Nanobody variants against a STAS domain-containing protein from Gemmatimonadota

The starting design is a nanobody (VHH) that rests its binding loops against a mostly helical face of the target, a STAS domain-containing protein from Gemmatimonadota, or possibly one domain of it.

Target: MSSIAVVEAPVPSLVAPFRLTSDHRLDFRRASLEALAAAAQAGEPAVSIDLTRTIELDASGLGVLVLLQKRARERGLRTRLVNPARAVREMLQLTRLDSLFELVTLE

Starting design: QVQLVESGGGLVQPGGSLRLSCAASRSLLGAINVGWYRQAPGKERESVASHNALDYTRYADSVKGRFTISRDNAKNTVYLQMNSLKPEDTAVYYCTTVYESTKKRSWGQGTQVTVSS

In CDR2, binder L54 and Y56 cover a hydrophobic patch around target V66, while N52 hydrogen-bonds to the backbone of target T95. Binder I32 in CDR1 also meets T95, V98 and K103 in CDR3 lie against target L94, and S47 and S50 reach target R96. Numbering is sequential along each chain and follows no antibody scheme.

All structures and outcomes here are computed rather than measured. Each trial mutates the best design so far, the incumbent, and is compared with it.

What does S50Y do, putting tyrosine in place of a CDR2 serine that touches target R96?

Prediction: Binding is computed to be about the same, so the incumbent stays. The tyrosine adds a hydrogen bond to the R96 backbone, with no evident benefit.

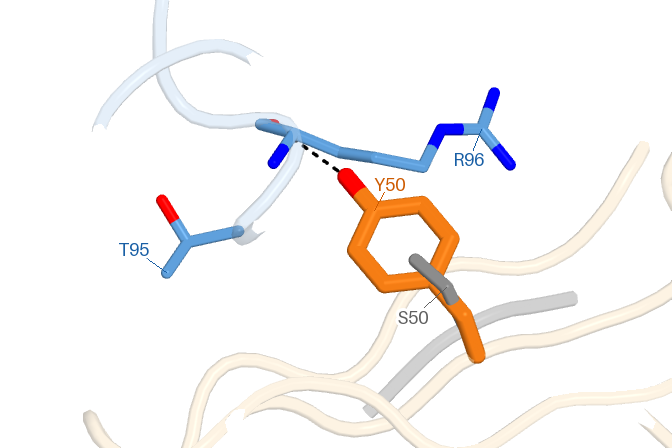
S50Y beside target T95 and R96, with the old side chain gray, the new one orange and target residues blue. In every panel, a dashed line is a polar contact in that particular model; only those that persist from model to model count as bonds in the text.

Binder Y56 lies against target V66, L97 and L100. How does Y56L fare?

Prediction: The mutation is predicted to be harmless, but is not kept. Leucine retains only the V66 contact, suggesting that the ring's wider reach is dispensable here.

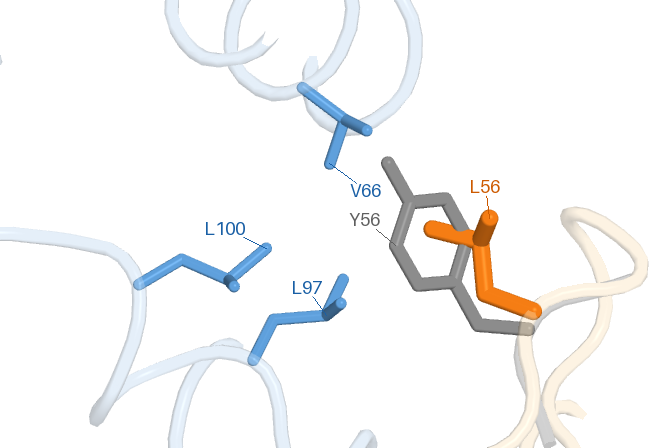
Y56L with target V66, L97 and L100.

What about L54F, at a leucine that touches target L62, G63 and V66?

Prediction: This variant is predicted to bind more tightly and becomes the incumbent. Phenylalanine keeps those neighbors and adds target A59 and L97, while binder E100 also gains contact with A59. Glycine leaves room on a helix surface, and a broad ring probably fills the space over G63 better.

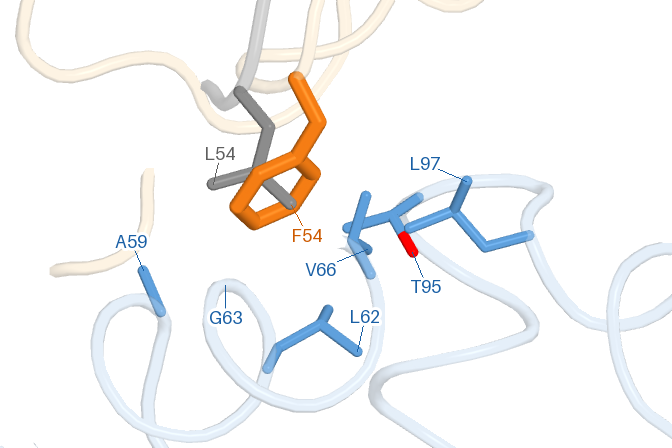
L54F with target A59, L62, G63, V66, T95 and L97.

Binder F54 now covers that patch, and Y56 touches target V66, K70, L97 and L100. What follows from F54K with Y56H?

Prediction: The pair is predicted to impair binding severely, and no reliable binding position emerges. Burying lysine's charge among hydrophobic residues is a plausible cost, though the two effects are not separated.

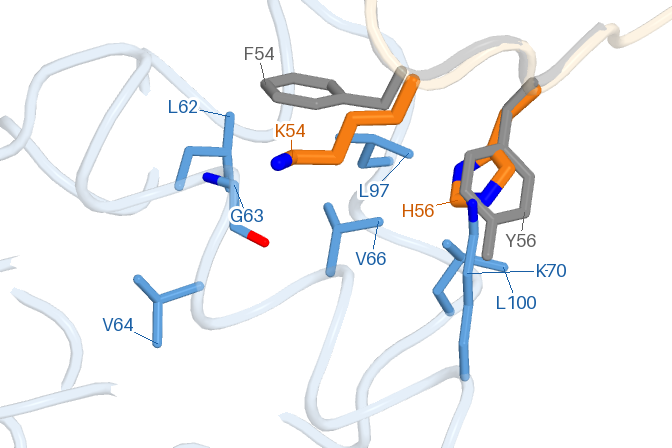
F54K and Y56H laid onto the earlier design's pose, with target L62, G63, V64, V66, K70, L97 and L100.

In CDR1, N33 only grazes target L94, T95 and R96. What does N33L change?

Prediction: It is computed to be favorable and is carried forward. Leucine settles against T95 and R96, and a hydrogen bond to R96 passes from binder S50 to S47. A closer fit may account for the gain in this particular design.

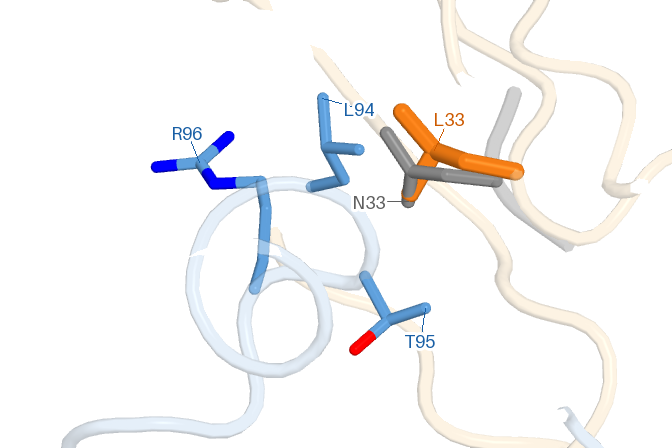
N33L with target L94, T95 and R96.

What happens when F54L removes the ring touching target A59, L62, G63, V66 and L97?

Prediction: The variant is predicted to bind more weakly, so F54 stays. Leucine holds the other contacts but loses A59, which supports the idea that the ring's reach matters.

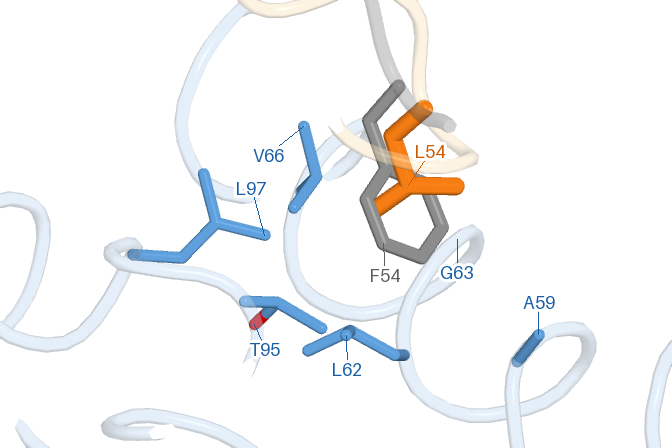
F54L with target A59, L62, G63, V66, T95 and L97.

Binder R58, in CDR2, lies against target R96, bringing two positive charges together. How does R58W compare?

Prediction: The mutation is computed to be neutral and is not adopted. Tryptophan still touches R96, but binder L33 no longer does, perhaps offsetting any relief from repulsion.

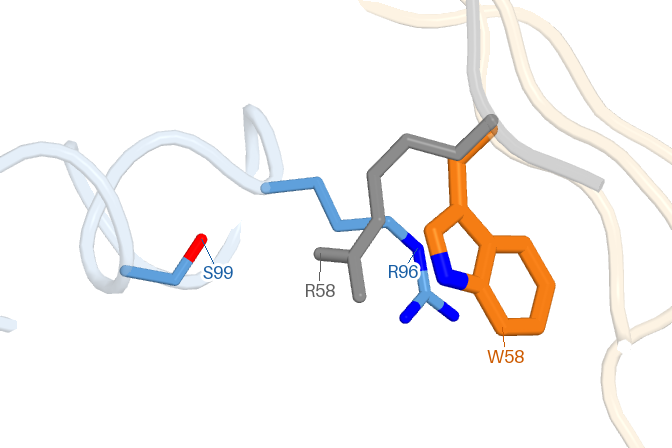
R58W with target R96 and S99.

Binder L33 touches target T95 and R96, while E100 in CDR3 hydrogen-bonds to the backbone of target A59, near target D58. What do L33N and E100F do together?

Prediction: They are predicted to be very harmful, leaving the nanobody's placement uncertain. Phenylalanine cannot form glutamate's hydrogen bond and asparagine is more polar than leucine, but this trial cannot apportion the loss.

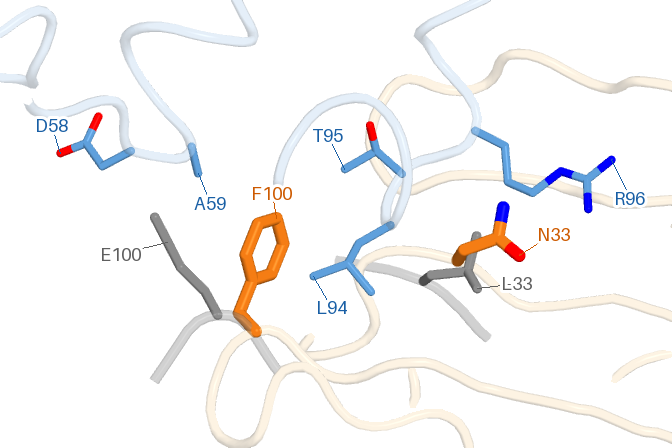
L33N and E100F with target D58, A59, L94, T95 and R96.

What if E100G alone removes the glutamate, which touches target A59 but sits near the negative charge of target D58?

Prediction: The variant is predicted to bind worse. Glycine makes no lasting contact, although binder K103 gains a hydrogen bond to the backbone of target L57. Glutamate's hold on A59 apparently outweighs any repulsion.

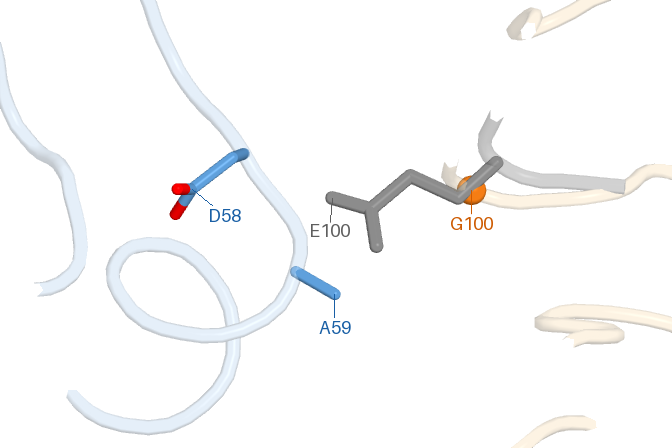
E100G with target D58 and A59.

Binder R58 meets target R96, and binder V98 meets target L94. What comes of R58Y with V98I?

Prediction: The pair is predicted to improve binding, and both enter the incumbent. Each keeps its partner, while binder I32 and K103 gain contact with L94 and I32 leaves target M91. Less repulsion or a snugger fit around L94 could be responsible, as neither mutation is tested alone.

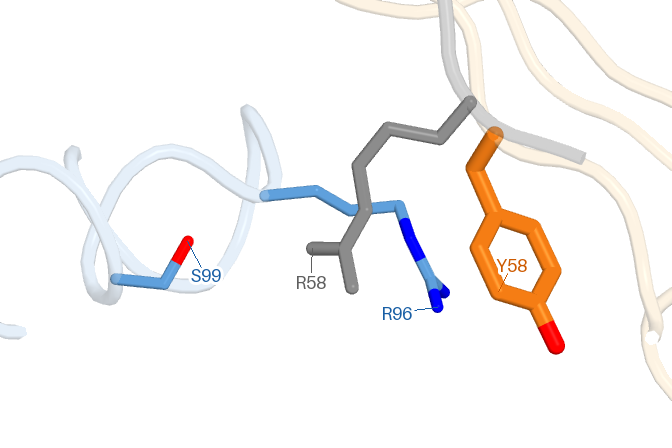
R58Y with target R96 and S99.

Binder F54 now touches target A59, L62, G63, T95 and L97. How does another ring, F54H, perform?

Prediction: It is computed to be strongly unfavorable, with no dependable model of the complex. Histidine is smaller and more polar, so the patch seems to need hydrophobic surface beyond a ring shape.

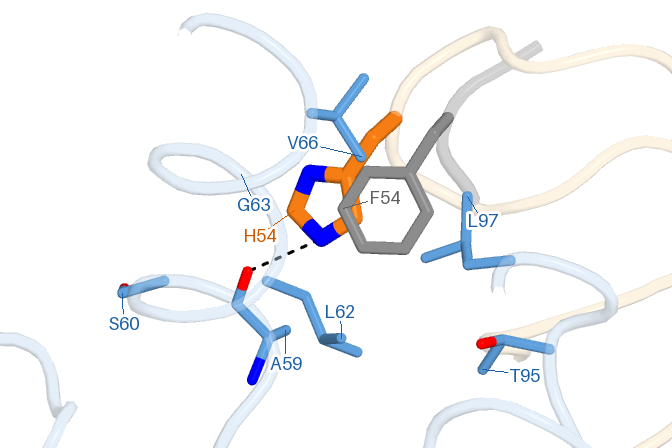
F54H with target A59, S60, L62, G63, V66, T95 and L97.

What is the effect of L33F, where the leucine now touches only target T95?

Prediction: Much weaker binding is predicted, and the nanobody cannot be placed with confidence. The rigid ring may be too bulky for this spot.

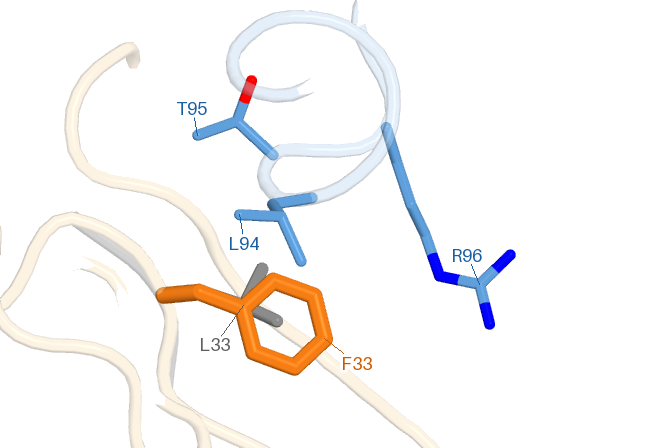
L33F with target L94, T95 and R96.

And L33N, which replaces that same leucine beside target T95 with asparagine?

Prediction: It is predicted to be harmless, though the incumbent keeps L33. Asparagine hydrogen-bonds to the backbone of target L94, possibly making up for lost packing. Leucine's earlier advantage thus seems to depend on the surrounding design.

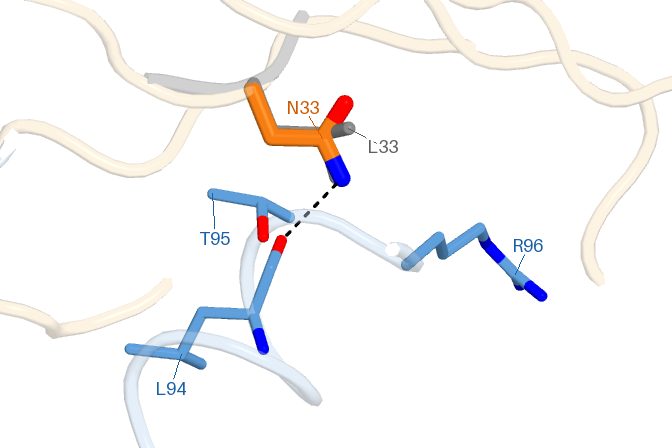
L33N with target L94, T95 and R96.

Binder E100 still hydrogen-bonds to target A59, close to target D58. What does E100V bring?

Prediction: It is predicted to impair binding greatly, and no trustworthy bound arrangement results. Like glycine and phenylalanine, valine has no side chain able to make that bond, a likely common factor.

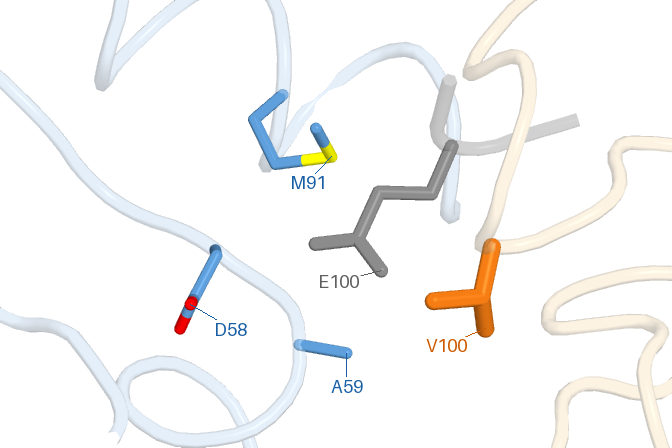
E100V with target D58, A59 and M91.

Binder I32 touches target L94 and T95, and F54 covers the patch around target G63. How do I32H and F54S fare together?

Prediction: The variant is predicted to bind far worse, with its position on the target unresolved. Both mutations make a hydrophobic contact residue polar, and either or both could be responsible.

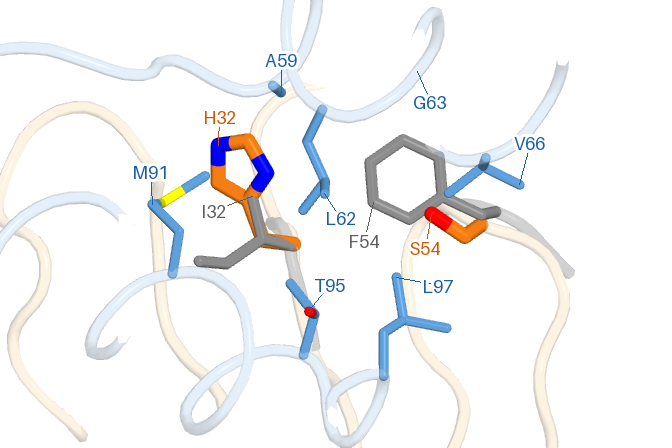
I32H and F54S laid onto the earlier design's pose, with target A59, L62, G63, V66, M91, T95 and L97.

What does F54V do in place of the ring that stretches from target A59 to L97?

Prediction: It is computed to be unfavorable. Valine reaches only target L62, G63 and V66, and binder E100 no longer rests against A59. A smaller hydrophobic residue seems to cover too little, yet costs less than histidine.

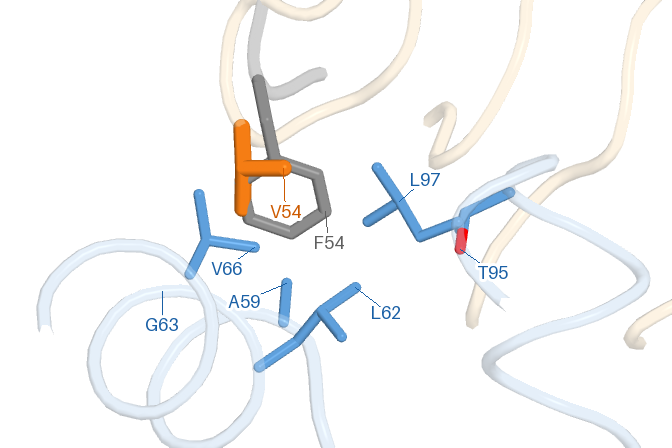
F54V with target A59, L62, G63, V66, T95 and L97.

Binder N52 touches target T95 and hydrogen-bonds to its backbone. What about the similarly sized N52L?

Prediction: The mutation is predicted to be very harmful. Leucine touches target T95 and L97 without the hydrogen bond, and the nanobody shifts, taking I32 off target L94 and T95 and F54 off target A59. Asparagine probably helps position both loops.

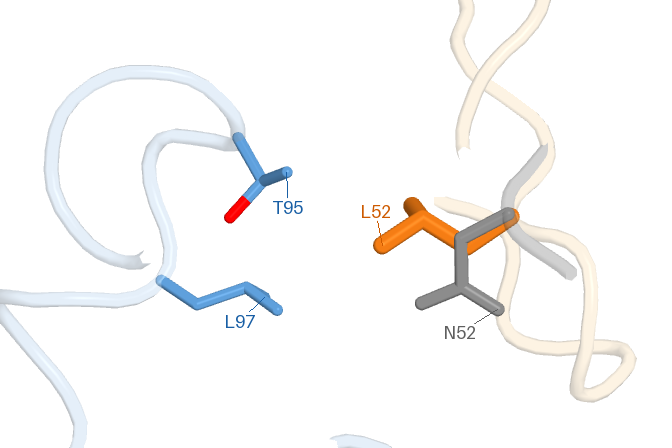
N52L with target T95 and L97, the old binder laid onto the new pose.

With binder N52 bonded to target T95, and Y56 against target V66, K70, L97 and L100, what follows from N52Y plus Y56K?

Prediction: This variant is predicted to bind much more weakly. Y52 makes a hydrogen bond to the T95 backbone, yet binder I32 and F54 lose the same contacts as with N52L, and K56 touches only V66. Tyrosine's bulk or lysine's charge could each contribute.

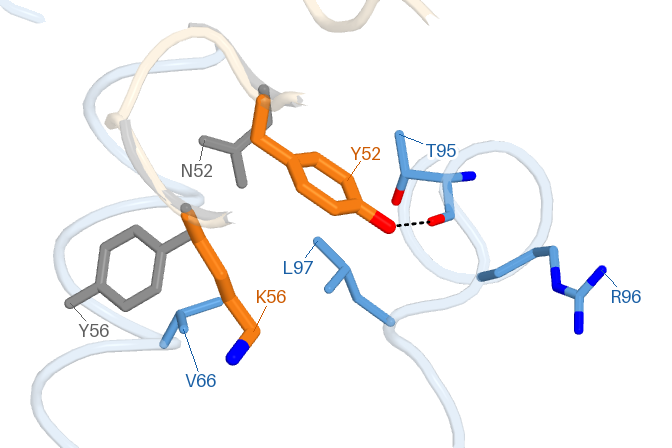
N52Y and Y56K with target V66, T95, R96 and L97, the old binder laid onto the new pose.

The best design overall carries N33L, L54F, R58Y and V98I. It is predicted to bind far better than the start, with moderate confidence in the modelled interface.

Final design: QVQLVESGGGLVQPGGSLRLSCAASRSLLGAILVGWYRQAPGKERESVASHNAFDYTYYADSVKGRFTISRDNAKNTVYLQMNSLKPEDTAVYYCTTIYESTKKRSWGQGTQVTVSS

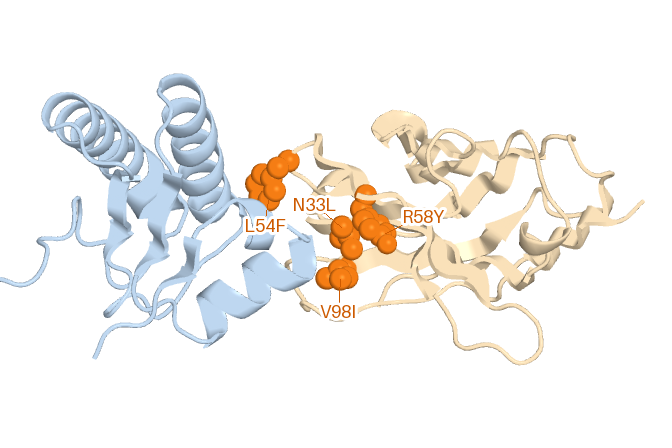
The final complex, with the target pale blue, the binder pale orange and side chains that differ from the start as orange spheres.

Against this target, the predictions favor hydrophobic coverage held in place by hydrogen bonds to the backbone. The clearest preferences are a large nonpolar ring at binder position 54 over target G63, a compact asparagine at 52 bonded to target T95, and glutamate at 100 bonded to target A59 despite the nearby negative charge. Binder Y58 and I98, against target R96 and L94, are favored as a pair. Binder position 56 accepts tyrosine or, in the starting design, leucine, while 33 accepts leucine or, in the final design, asparagine. The predictions argue against smaller or polar residues at 54, a bulky ring at 33, and giving up the hydrogen-bonding side chains at 52 and 100.